Edits to a nanobody modelled against a Bacteroidota acyl-ACP desaturase

A helical methionine lies at the center of the site examined on this Bacteroidota acyl-ACP desaturase, surrounded by leucines and a valine, with an aspartate farther along the helix. The binder was a 126-residue nanobody. No design was made or assayed, and all structures and binding effects are predictions.

Target sequence: MGTGSDPYRSFVYTSFQELATNVSHRRVASLSKKSGNHLLAKMCGLVAADEARHANAYKHFVTRIFELDPSEMMLAFEDMMKRKIVMPAHFLRESGMKISELWAHFSDAAQRCMVYTTQDYIDILISLIKEWGIEEISGLNNEAEKARDYLMNLPQRLQRLSERIKIPEKQYEFKWLSV

Starting nanobody: DVQLVESGGGLVQAGGSLRVSCAASGRTPGILLTGWFRQAPGKEREFVAAIAIYTDSTYYADSVKGRFTISRDSAKNTVYLQMNSLKPEDTAVYYCAALAFRSGGGGLGFGLKIYWGQGTQVTVSS

Here is the predicted structure of the unmutated complex.
């Protein structure tokens, strides 16, 4: 997890992770249904529903923390985004970060199959910024104001980065759907 | 690789109870969901119940809610289906199913596959 005993950072991580896996599993379910694999579609749909419930619970906890301790929660959100949690391998390579071979393999395949893409990463970030009302939070100290500025500008920076990256679309979709 | 072995099927009178078991073997920390499907003669395989491995959340087909209970014993890598108030319509081959990554992948849904057991016959006489 990479958050240690810090619950604020842990809640950000889990909120993001559950949304990412929810997106991925909903898409696998949809693709499976379209390909006639209704049993895989059913099981992936159940997993996605479970992930949505967990994501909602953790998002709610973070909303409450922003009400009670806004500066520290903002700093935790910024820190987790700077740690590039759940970030697709294509983005990580452009930032110069080292990537585990396992993550690179699965992230690149997920991108090619359109089940978890760089755009999805950006969209999840936007949704959390909106859900948590980051722009409107009051009572921030100076460090937390800087963290908010970073977070509010991050989607646009990532969108520009994603437009520079050429990403192949189709090679693996048929192989794992045919199983 | 995940291998699933069902046991506990048999013949039972309507209104009776039966417990089927699914033991998982092999080294697979990537199992997300284990559950049961059933197939009656001449019909398609249909969902019965599932349990999410990391949360223990349970899911049931409408036709079995209130009568069937899915549970697991993590120490034995075994999932159970307790079937109560059995009806002749429950007669089927019951298949254990595990949704898992093929090669121990991450949590993004790539490489998911259903691993199936061989099935165990449940027959409910009227």
């Amino acid at each position: 997890m990479g958050t240690g005993s810090d619950p604020y950072r842990s809640f950000v991580y889990t909120s993001f992770q559950e949304l990412a896996t929810n997106v991925s599993h909903r898409r696998v379910a949809s693709l499976s249904k379209k390909s006639g694999n209704h049993l895989l579609a059913k099981m992936c749909g159940l997993v996605a529903a479970d992930e949505a419930r967990h994501a909602n619970a953790y998002k709610h906890f973070v909303t409450r923390i922003f009400e009670l301790d806004p500066s520290e929660m903002m700093l935790a959100f910024e820190d987790m985004m700077k740690r590039k949690i759940v970030m697709p391998a294509h983005f990580l390579r452009e930032s110069g970060m080292k990537i585990s071979e396992l993550w690179a393999h699965f992230s690149d395949a997920a991108q090619r199959c359109m089940v978890y893409t760089t755009q999805d990463y950006i969209d999840i970030l936007i949704s959390l910024i909106k859900e948590w009302g980051i722009e409107e939070i009051s009572g921030l100290n100076n460090e937390a104001e800087k963290a908010r500025d970073y977070l509010m500008n991050l989607p646009q920076r990532l969108q520009r980065l994603s437009e520079r990256i050429k990403i192949p679309e189709k090679q693996y979709e048929f192989k794992w759907l045919s199983v | 690789d995940v291998q699933l072995v069902e046991s506990g099927g048999g013949l039972v009178q309507a209104g009776g109870s039966l417990r089927v078991s699914c033991a998982a073997s092999g080294r697979t920390p990537g199992i997300l969901l284990t559950g049961w499907f059933r197939q009656a003669p001449g019909k398609e395989r249909e969902f019965v119940a599932a349990i999410a491995i990391y949360t223990d959340s349970t899911y049931y087909a409408d036709s079995v809610k209130g009568r069937f209970t899915i549970s697991r014993d993590s120490a034995k890598n075994t999932v159970y289906l307790q079937m109560n108030s059995l009806k002749p319509e429950d007669t089927a081959v019951y298949y254990c199913a595990a949704l898992a990554f093929r090669s121990g992948g991450g949590g993004l849904g790539f490489g998911l596959k259903i691993y199936w057991g061989q099935g165990t016959q449940v027959t409910v006489s009227s």

Numbering is sequential along each chain and follows no antibody scheme. Residues belong to the binder unless labelled as the target's. Initially, L33, F37, F47, A97, L99, I114 and W116 covered the nonpolar patch around target M43, while T55, S57 and Y59 of CDR2 hydrogen-bonded to target D50. Each variant was built on and compared with the best design to that point, called the reference.

(1) L108N/G109I changed CDR3 residues that had no persistent contact with the target. Introduced into the binder, the pair gave a predicted affinity that was conserved. N108 stayed free, I109 met target F106, and F110 reached target V115, but these contacts brought no evident benefit. The starting design remained the reference.

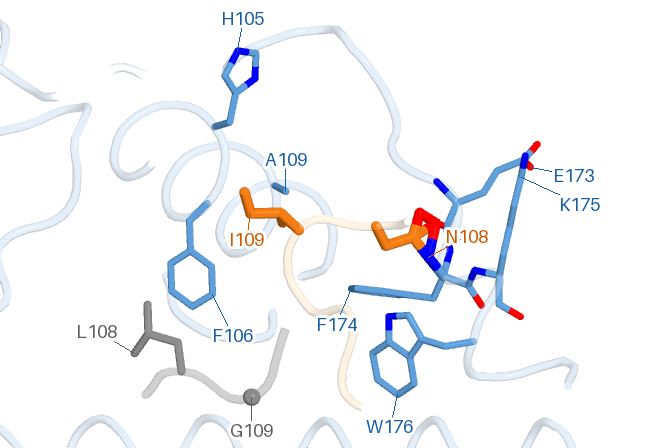
L108N/G109I near target F106, A109 and W176, with the old binder overlaid on the new pose (old side chains gray, new orange, target residues blue). Each close-up shows one of several predicted models, with close polar atoms joined by dashes; the description keeps to bonds found in a majority of the models.

(2) L33M/Y59K replaced a CDR1 leucine lying against target M43, L46 and V47, and a CDR2 tyrosine that contacted target L46 and hydrogen-bonded to target D50 and R53. The interface was predicted to bind far worse, and the variant was discarded. No reliable pose emerged, so neither edit could be singled out.

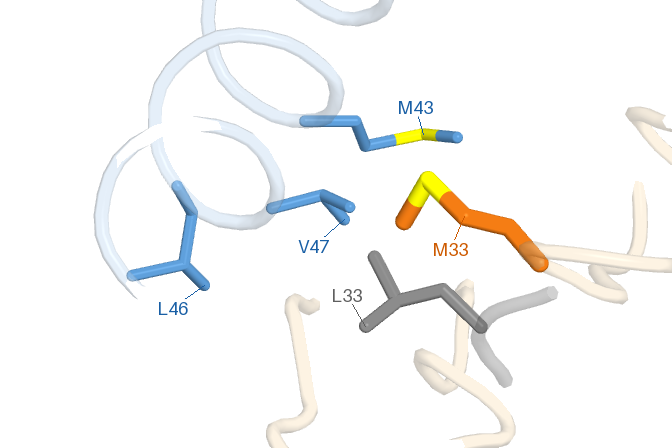
L33M beside target M43, L46 and V47.

(3) G109E placed an acid at a CDR3 position that had been clear of the target. In this binder, it did not appreciably alter predicted binding and was not kept. The binder moved, but E109 found no partner, probably leaving its charge in solvent.

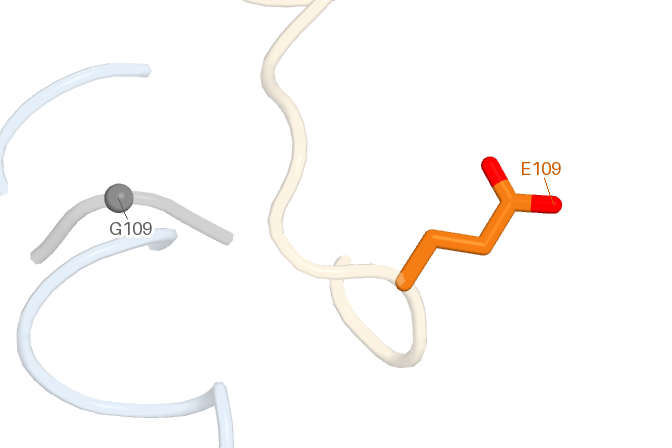
G109E with the old binder overlaid on the new pose and no target residue close enough to draw.

(4) T55W/L108V replaced the CDR2 threonine that hydrogen-bonded to target D50 and touched target H54, along with the unengaged L108. The predicted affinity was improved, and the variant became the reference. In an adjusted pose, W55 gave up the hydrogen bond and lay against target H54 and Y58, while F110 gained target V115. Since V108 made no lasting contact, the broad indole meeting aromatic neighbors was the likelier cause, although it was not tested alone.

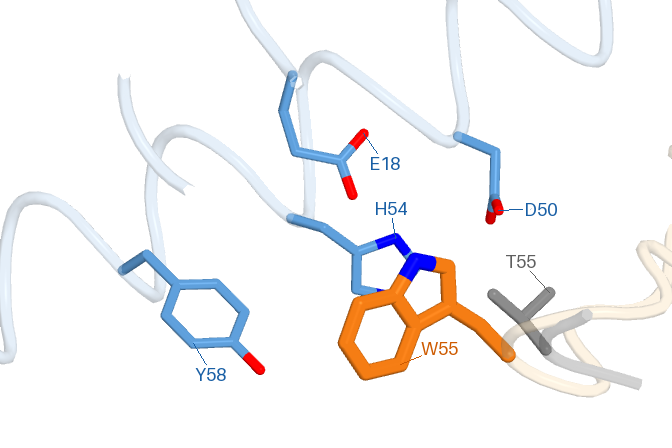
T55W among target E18, D50, H54 and Y58.

(5) F101Y added a hydroxyl to a CDR3 ring that had not engaged the target. For this variant, the interface was predicted to bind better, and it became the reference. Y101 hydrogen-bonded to target H25, and the binder resettled with L112 against target V28. The hydroxyl probably gave the loop a polar anchor that phenylalanine could not supply.

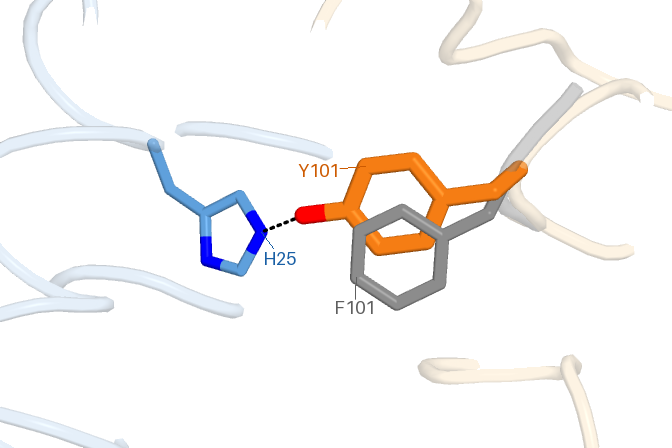
F101Y and target H25, with the old binder overlaid on the new pose.

(6) A52N/Y59M altered CDR2, where A52 only grazed target D50, and Y59 contacted target L46 and hydrogen-bonded to target D50 and R53. Together the edits boosted predicted binding and were carried forward. N52 now hydrogen-bonded to target D50, M59 retained only target L46, and L33 lost target V47. The amide may have taken over the tyrosine's polar role while methionine preserved its nonpolar one, but their contributions were not separated.

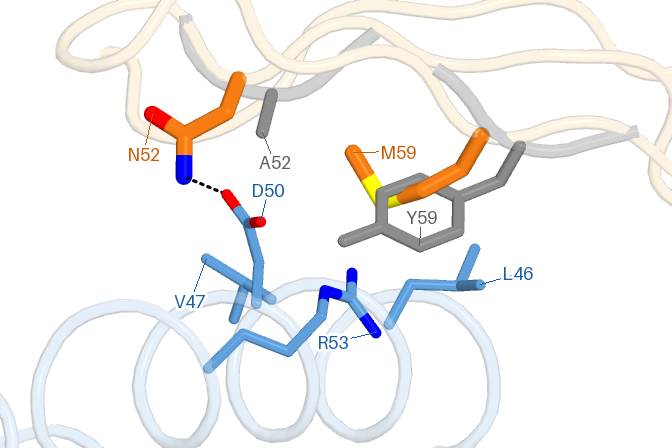
A52N/Y59M facing target L46, V47, D50 and R53.

(7) R102D/F110W changed CDR3 residues that rested against target K175 and M114, respectively. The computed affinity was conserved, and the reference stood. D102 formed no lasting contact, even with the oppositely charged lysine. W110 met target F106, A109 and V115, and made a backbone hydrogen bond with target W176. The loop appeared to exchange one set of contacts for an equivalent one.

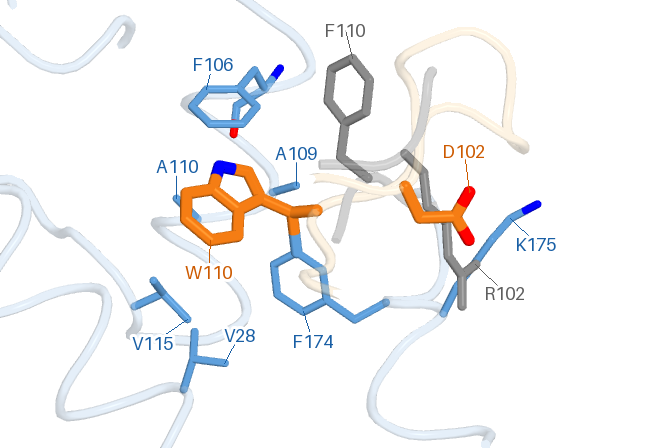
R102D/F110W near target F106, A109, V115 and K175.

(8) L32I/F110W combined a CDR1 edit, at a leucine that brushed target H25 and R112, with replacement of the ring lying on target M114. The interface was predicted to bind no differently, and neither edit was retained. In a displaced pose, I32 contacted target H25 and V47, while W110 only skimmed target F174 and K175. The tryptophan's changed surroundings suggested that it had no fixed pocket.

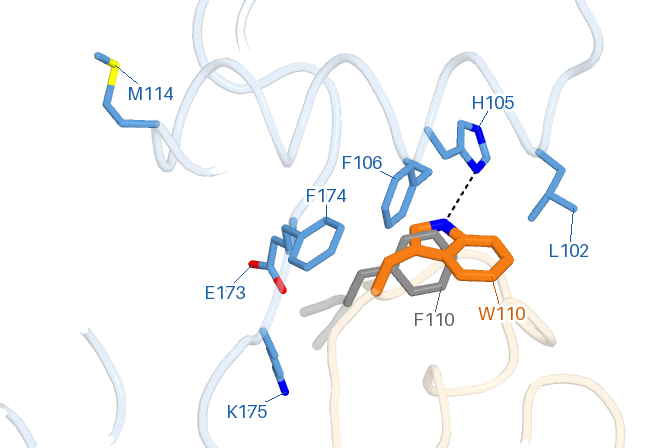
F110W near target F106, M114, F174 and K175.

(9) F110W alone enlarged the CDR3 ring that contacted target M114. It left predicted binding essentially unaltered and was not adopted. W110 made only glancing contact with target K175 and W176. Either aromatic residue seemed acceptable, which also implied little net effect from the companion edits in variants 7 and 8.

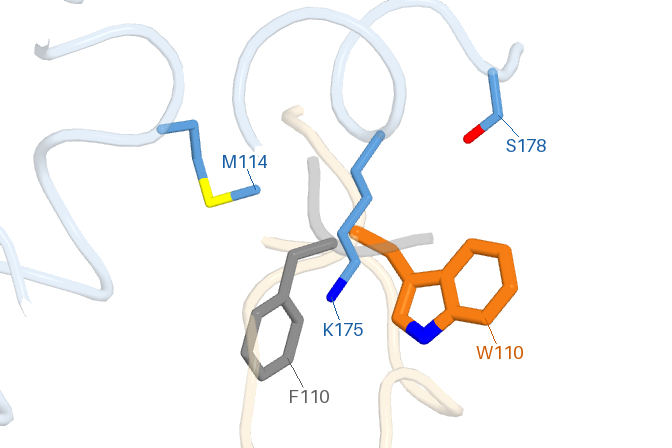
F110W with target M114, K175 and S178.

(10) W55T/F110E removed the CDR2 indole, which in the current reference contacted target T14, E18, H54 and Y58 and hydrogen-bonded to target E18, and the CDR3 ring on target M114. The predicted affinity was compromised, and the variant was dropped. T55 retained only target H54, and E110 hardly reached target K175 and W176. The binder moved, adding contacts from L32 to target H25 and L33 to target V47, and a hydrogen bond from S57 to target H54. These apparently could not replace the lost aromatic surface, though the cost of each edit was unresolved.

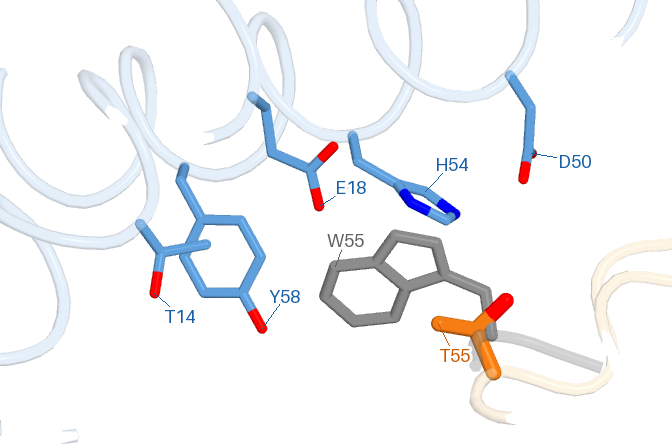
W55T among target T14, E18, H54 and Y58.

(11) L32I alone moved the branch point of the CDR1 side chain that brushed target H25 and R112. The modelled interface bound no differently, so the reference was unchanged. The binder shifted and I32 met target V47, suggesting that either nonpolar isomer suited this position.

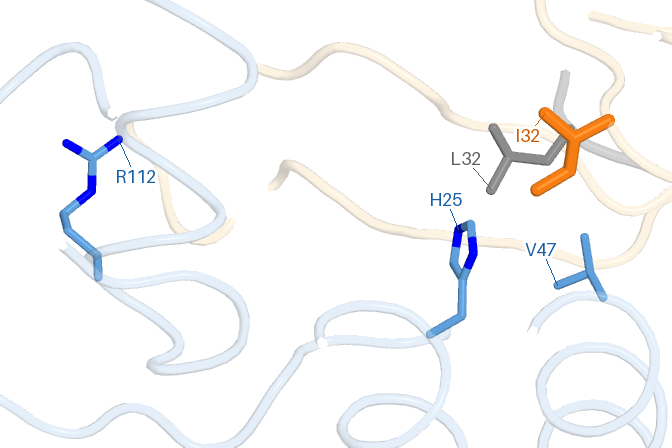
L32I with target H25, V47 and R112.

(12) Y101L/G111R changed CDR3 at a glycine that grazed target W176 and at the tyrosine, which now lay against target R112 and hydrogen-bonded to its backbone and to target H25. The pair reduced predicted binding and was set aside. In an altered pose, L101 met target M114, R111 met target S178, and framework R45 lost target L39. Loss of the tyrosine's hydrogen bonds was a plausible cause, consistent with variant 5, although the bulky arginine may have contributed.

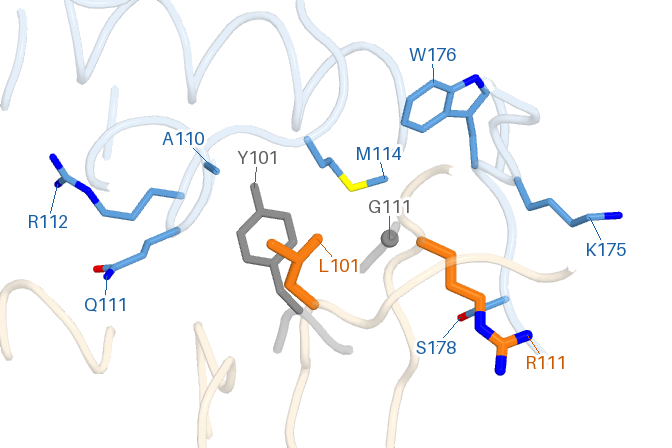
Y101L/G111R near target R112, M114, W176 and S178.

(13) M59Y/F110E replaced the CDR2 methionine on target L46 and the CDR3 ring on target M114. The expected affinity was compromised, and the reference was retained. Y59 recovered its hydrogen bonds to target D50 and R53, L33 regained target V47, and L112 reached target W176. However, W55 lost target T14 and E18, and E110 only brushed target K175. The tyrosine may have disturbed the seating of W55, or F110E, shared with variant 10, may have been responsible.

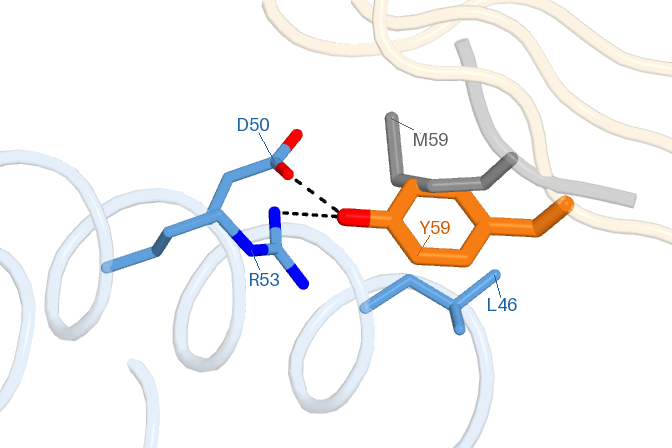
M59Y facing target L46, D50 and R53.

(14) N52D/F110L exchanged the CDR2 amide hydrogen-bonded to target D50 for an acid, and the CDR3 ring on target M114 for a leucine. This interface was predicted to bind far worse and was not pursued. D52 sat close to target D50 without the hydrogen bond, and L110 only skimmed target R112, M114 and W176. W55 lost target T14, while L33 regained target V47. Repulsion between the carboxylates was the likeliest explanation, although F110L was not isolated.

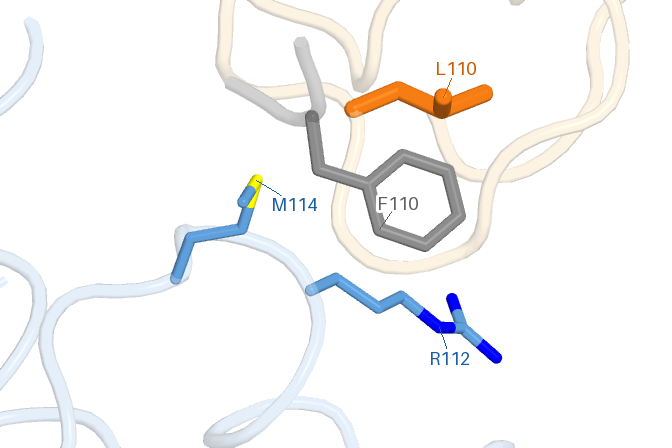
F110L beside target R112 and M114.

(15) G109S added a small polar side chain at the unengaged CDR3 glycine. It had no clear effect on predicted binding and was not kept. After a change of pose, S109 lightly touched target V28 and L40, and F110 reached target A109, A110 and C113. As in variants 1 and 3, position 109 seemed permissive.

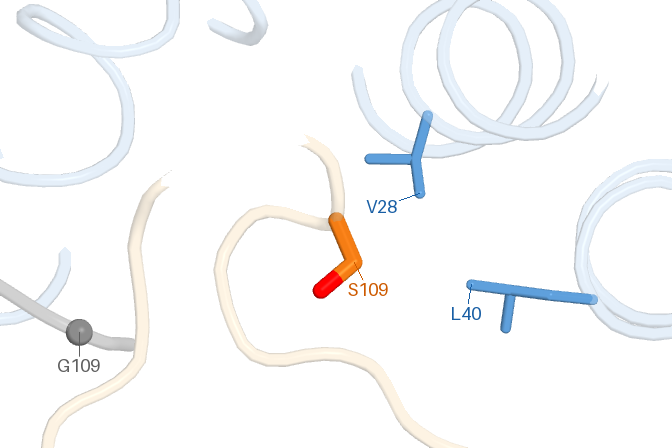
G109S near target V28 and L40, with the old binder overlaid on the new pose.

(16) L32K/L99I altered the CDR1 leucine that brushed target H25 and R112 and the CDR3 leucine seated on target M43 and C44. The predicted affinity was severely compromised, and the variant was discarded. K32 contacted target V47 and formed a salt bridge with target E51, but I99 lost target C44. As the binder moved and made new contacts elsewhere, L33 and A97 left target M43, and W55 no longer lay against target E18. Either the β-branched isoleucine or a charge beside the nonpolar patch could have unseated the core.

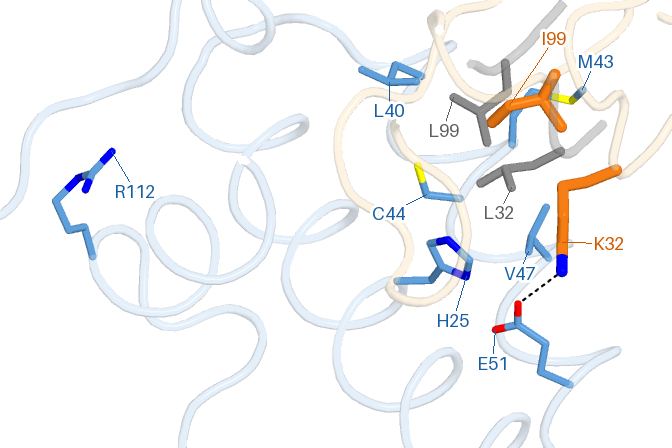
L32K/L99I near target M43, C44, V47 and E51.

(17) A97G/L99G removed CDR3 side chains that both contacted target M43, with L99 also reaching target C44. The interface was computed to bind far worse, and the reference stood. Both glycines merely grazed target M43 in a shifted pose, although L33 regained target V47. The edits probably left a cavity over the methionine and loosened the loop.

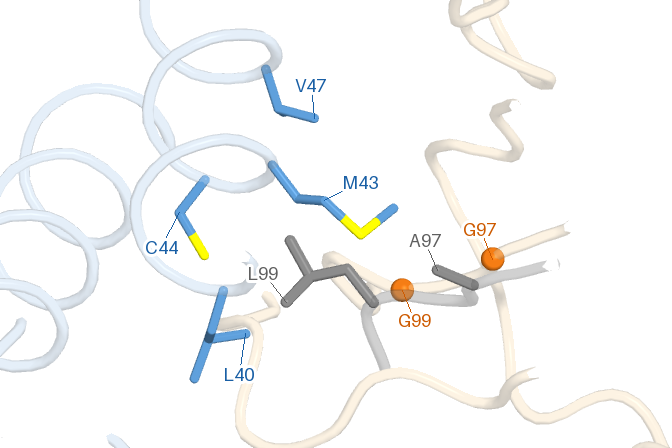
A97G/L99G opposite target L40, M43, C44 and V47.

(18) L99V/Y101F shortened the CDR3 leucine on target M43 and C44 and removed the hydroxyl from the tyrosine bonded to target H25 and the target R112 backbone. The pair sharply reduced predicted binding and was not adopted. No dependable pose was obtained, so contacts could not explain the result. Because earlier designs had docked with F101, L99V or the combination was suspected.

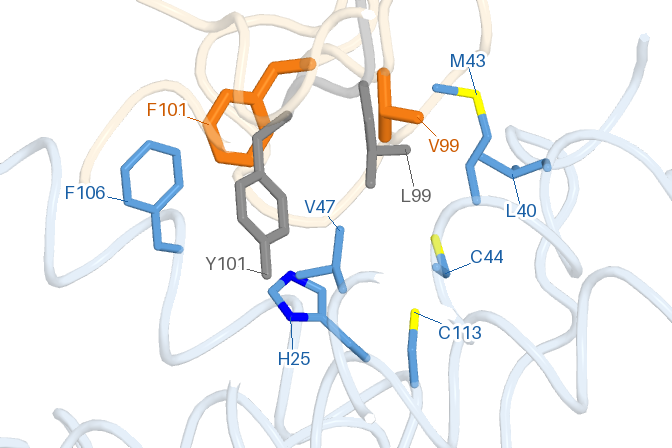
L99V/Y101F near target H25, M43, C44 and V47.

The best design overall was variant 6, carrying A52N/T55W/Y59M/F101Y/L108V. It was predicted to bind far better than the starting nanobody, with a confidently modelled interface.

Final nanobody: DVQLVESGGGLVQAGGSLRVSCAASGRTPGILLTGWFRQAPGKEREFVAAINIYWDSTMYADSVKGRFTISRDSAKNTVYLQMNSLKPEDTAVYYCAALAYRSGGGGVGFGLKIYWGQGTQVTVSS

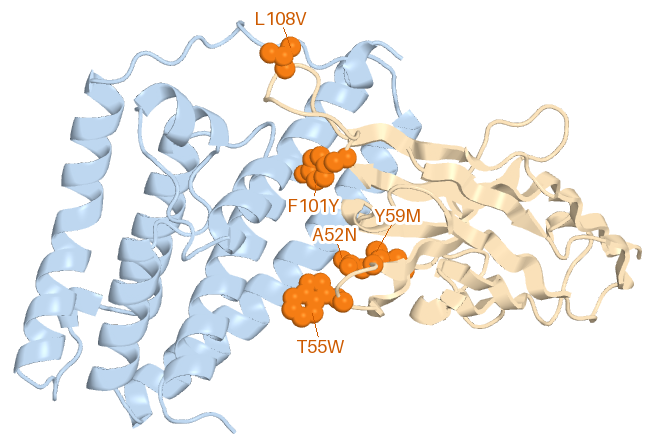
The final complex, with the target pale blue, the binder pale orange and side chains that differ from the start shown as orange spheres.

The predictions favored close nonpolar coverage of target L39, L40, M43, C44 and L46, supplied by L33, A97, L99, M59 and I114 and by the unedited framework residues F37, F47 and W116. Leucine appeared preferable at 99, since every variant replacing it fared far worse, although each carried a second edit.

Around this core, the models favored neutral hydrogen-bond donors, N52 and S57, at target D50, and a tryptophan at 55 spanning target T14, E18, H54 and Y58. They also favored tyrosine at 101, reaching target H25 and the target R112 backbone, the only gain traced to a single edit. Position 110 accepted phenylalanine or tryptophan, position 32 accepted leucine or isoleucine, and positions 102, 108 and 109 tolerated the substitutions tried.

On the evidence of paired edits, the predictions argued against an acid facing target D50, smaller or β-branched side chains over target M43, lysine at 32 or 59, and loss of the rings at 55, 101 or 110. New contacts made by the CDR3 tip alone brought no clear predicted gain.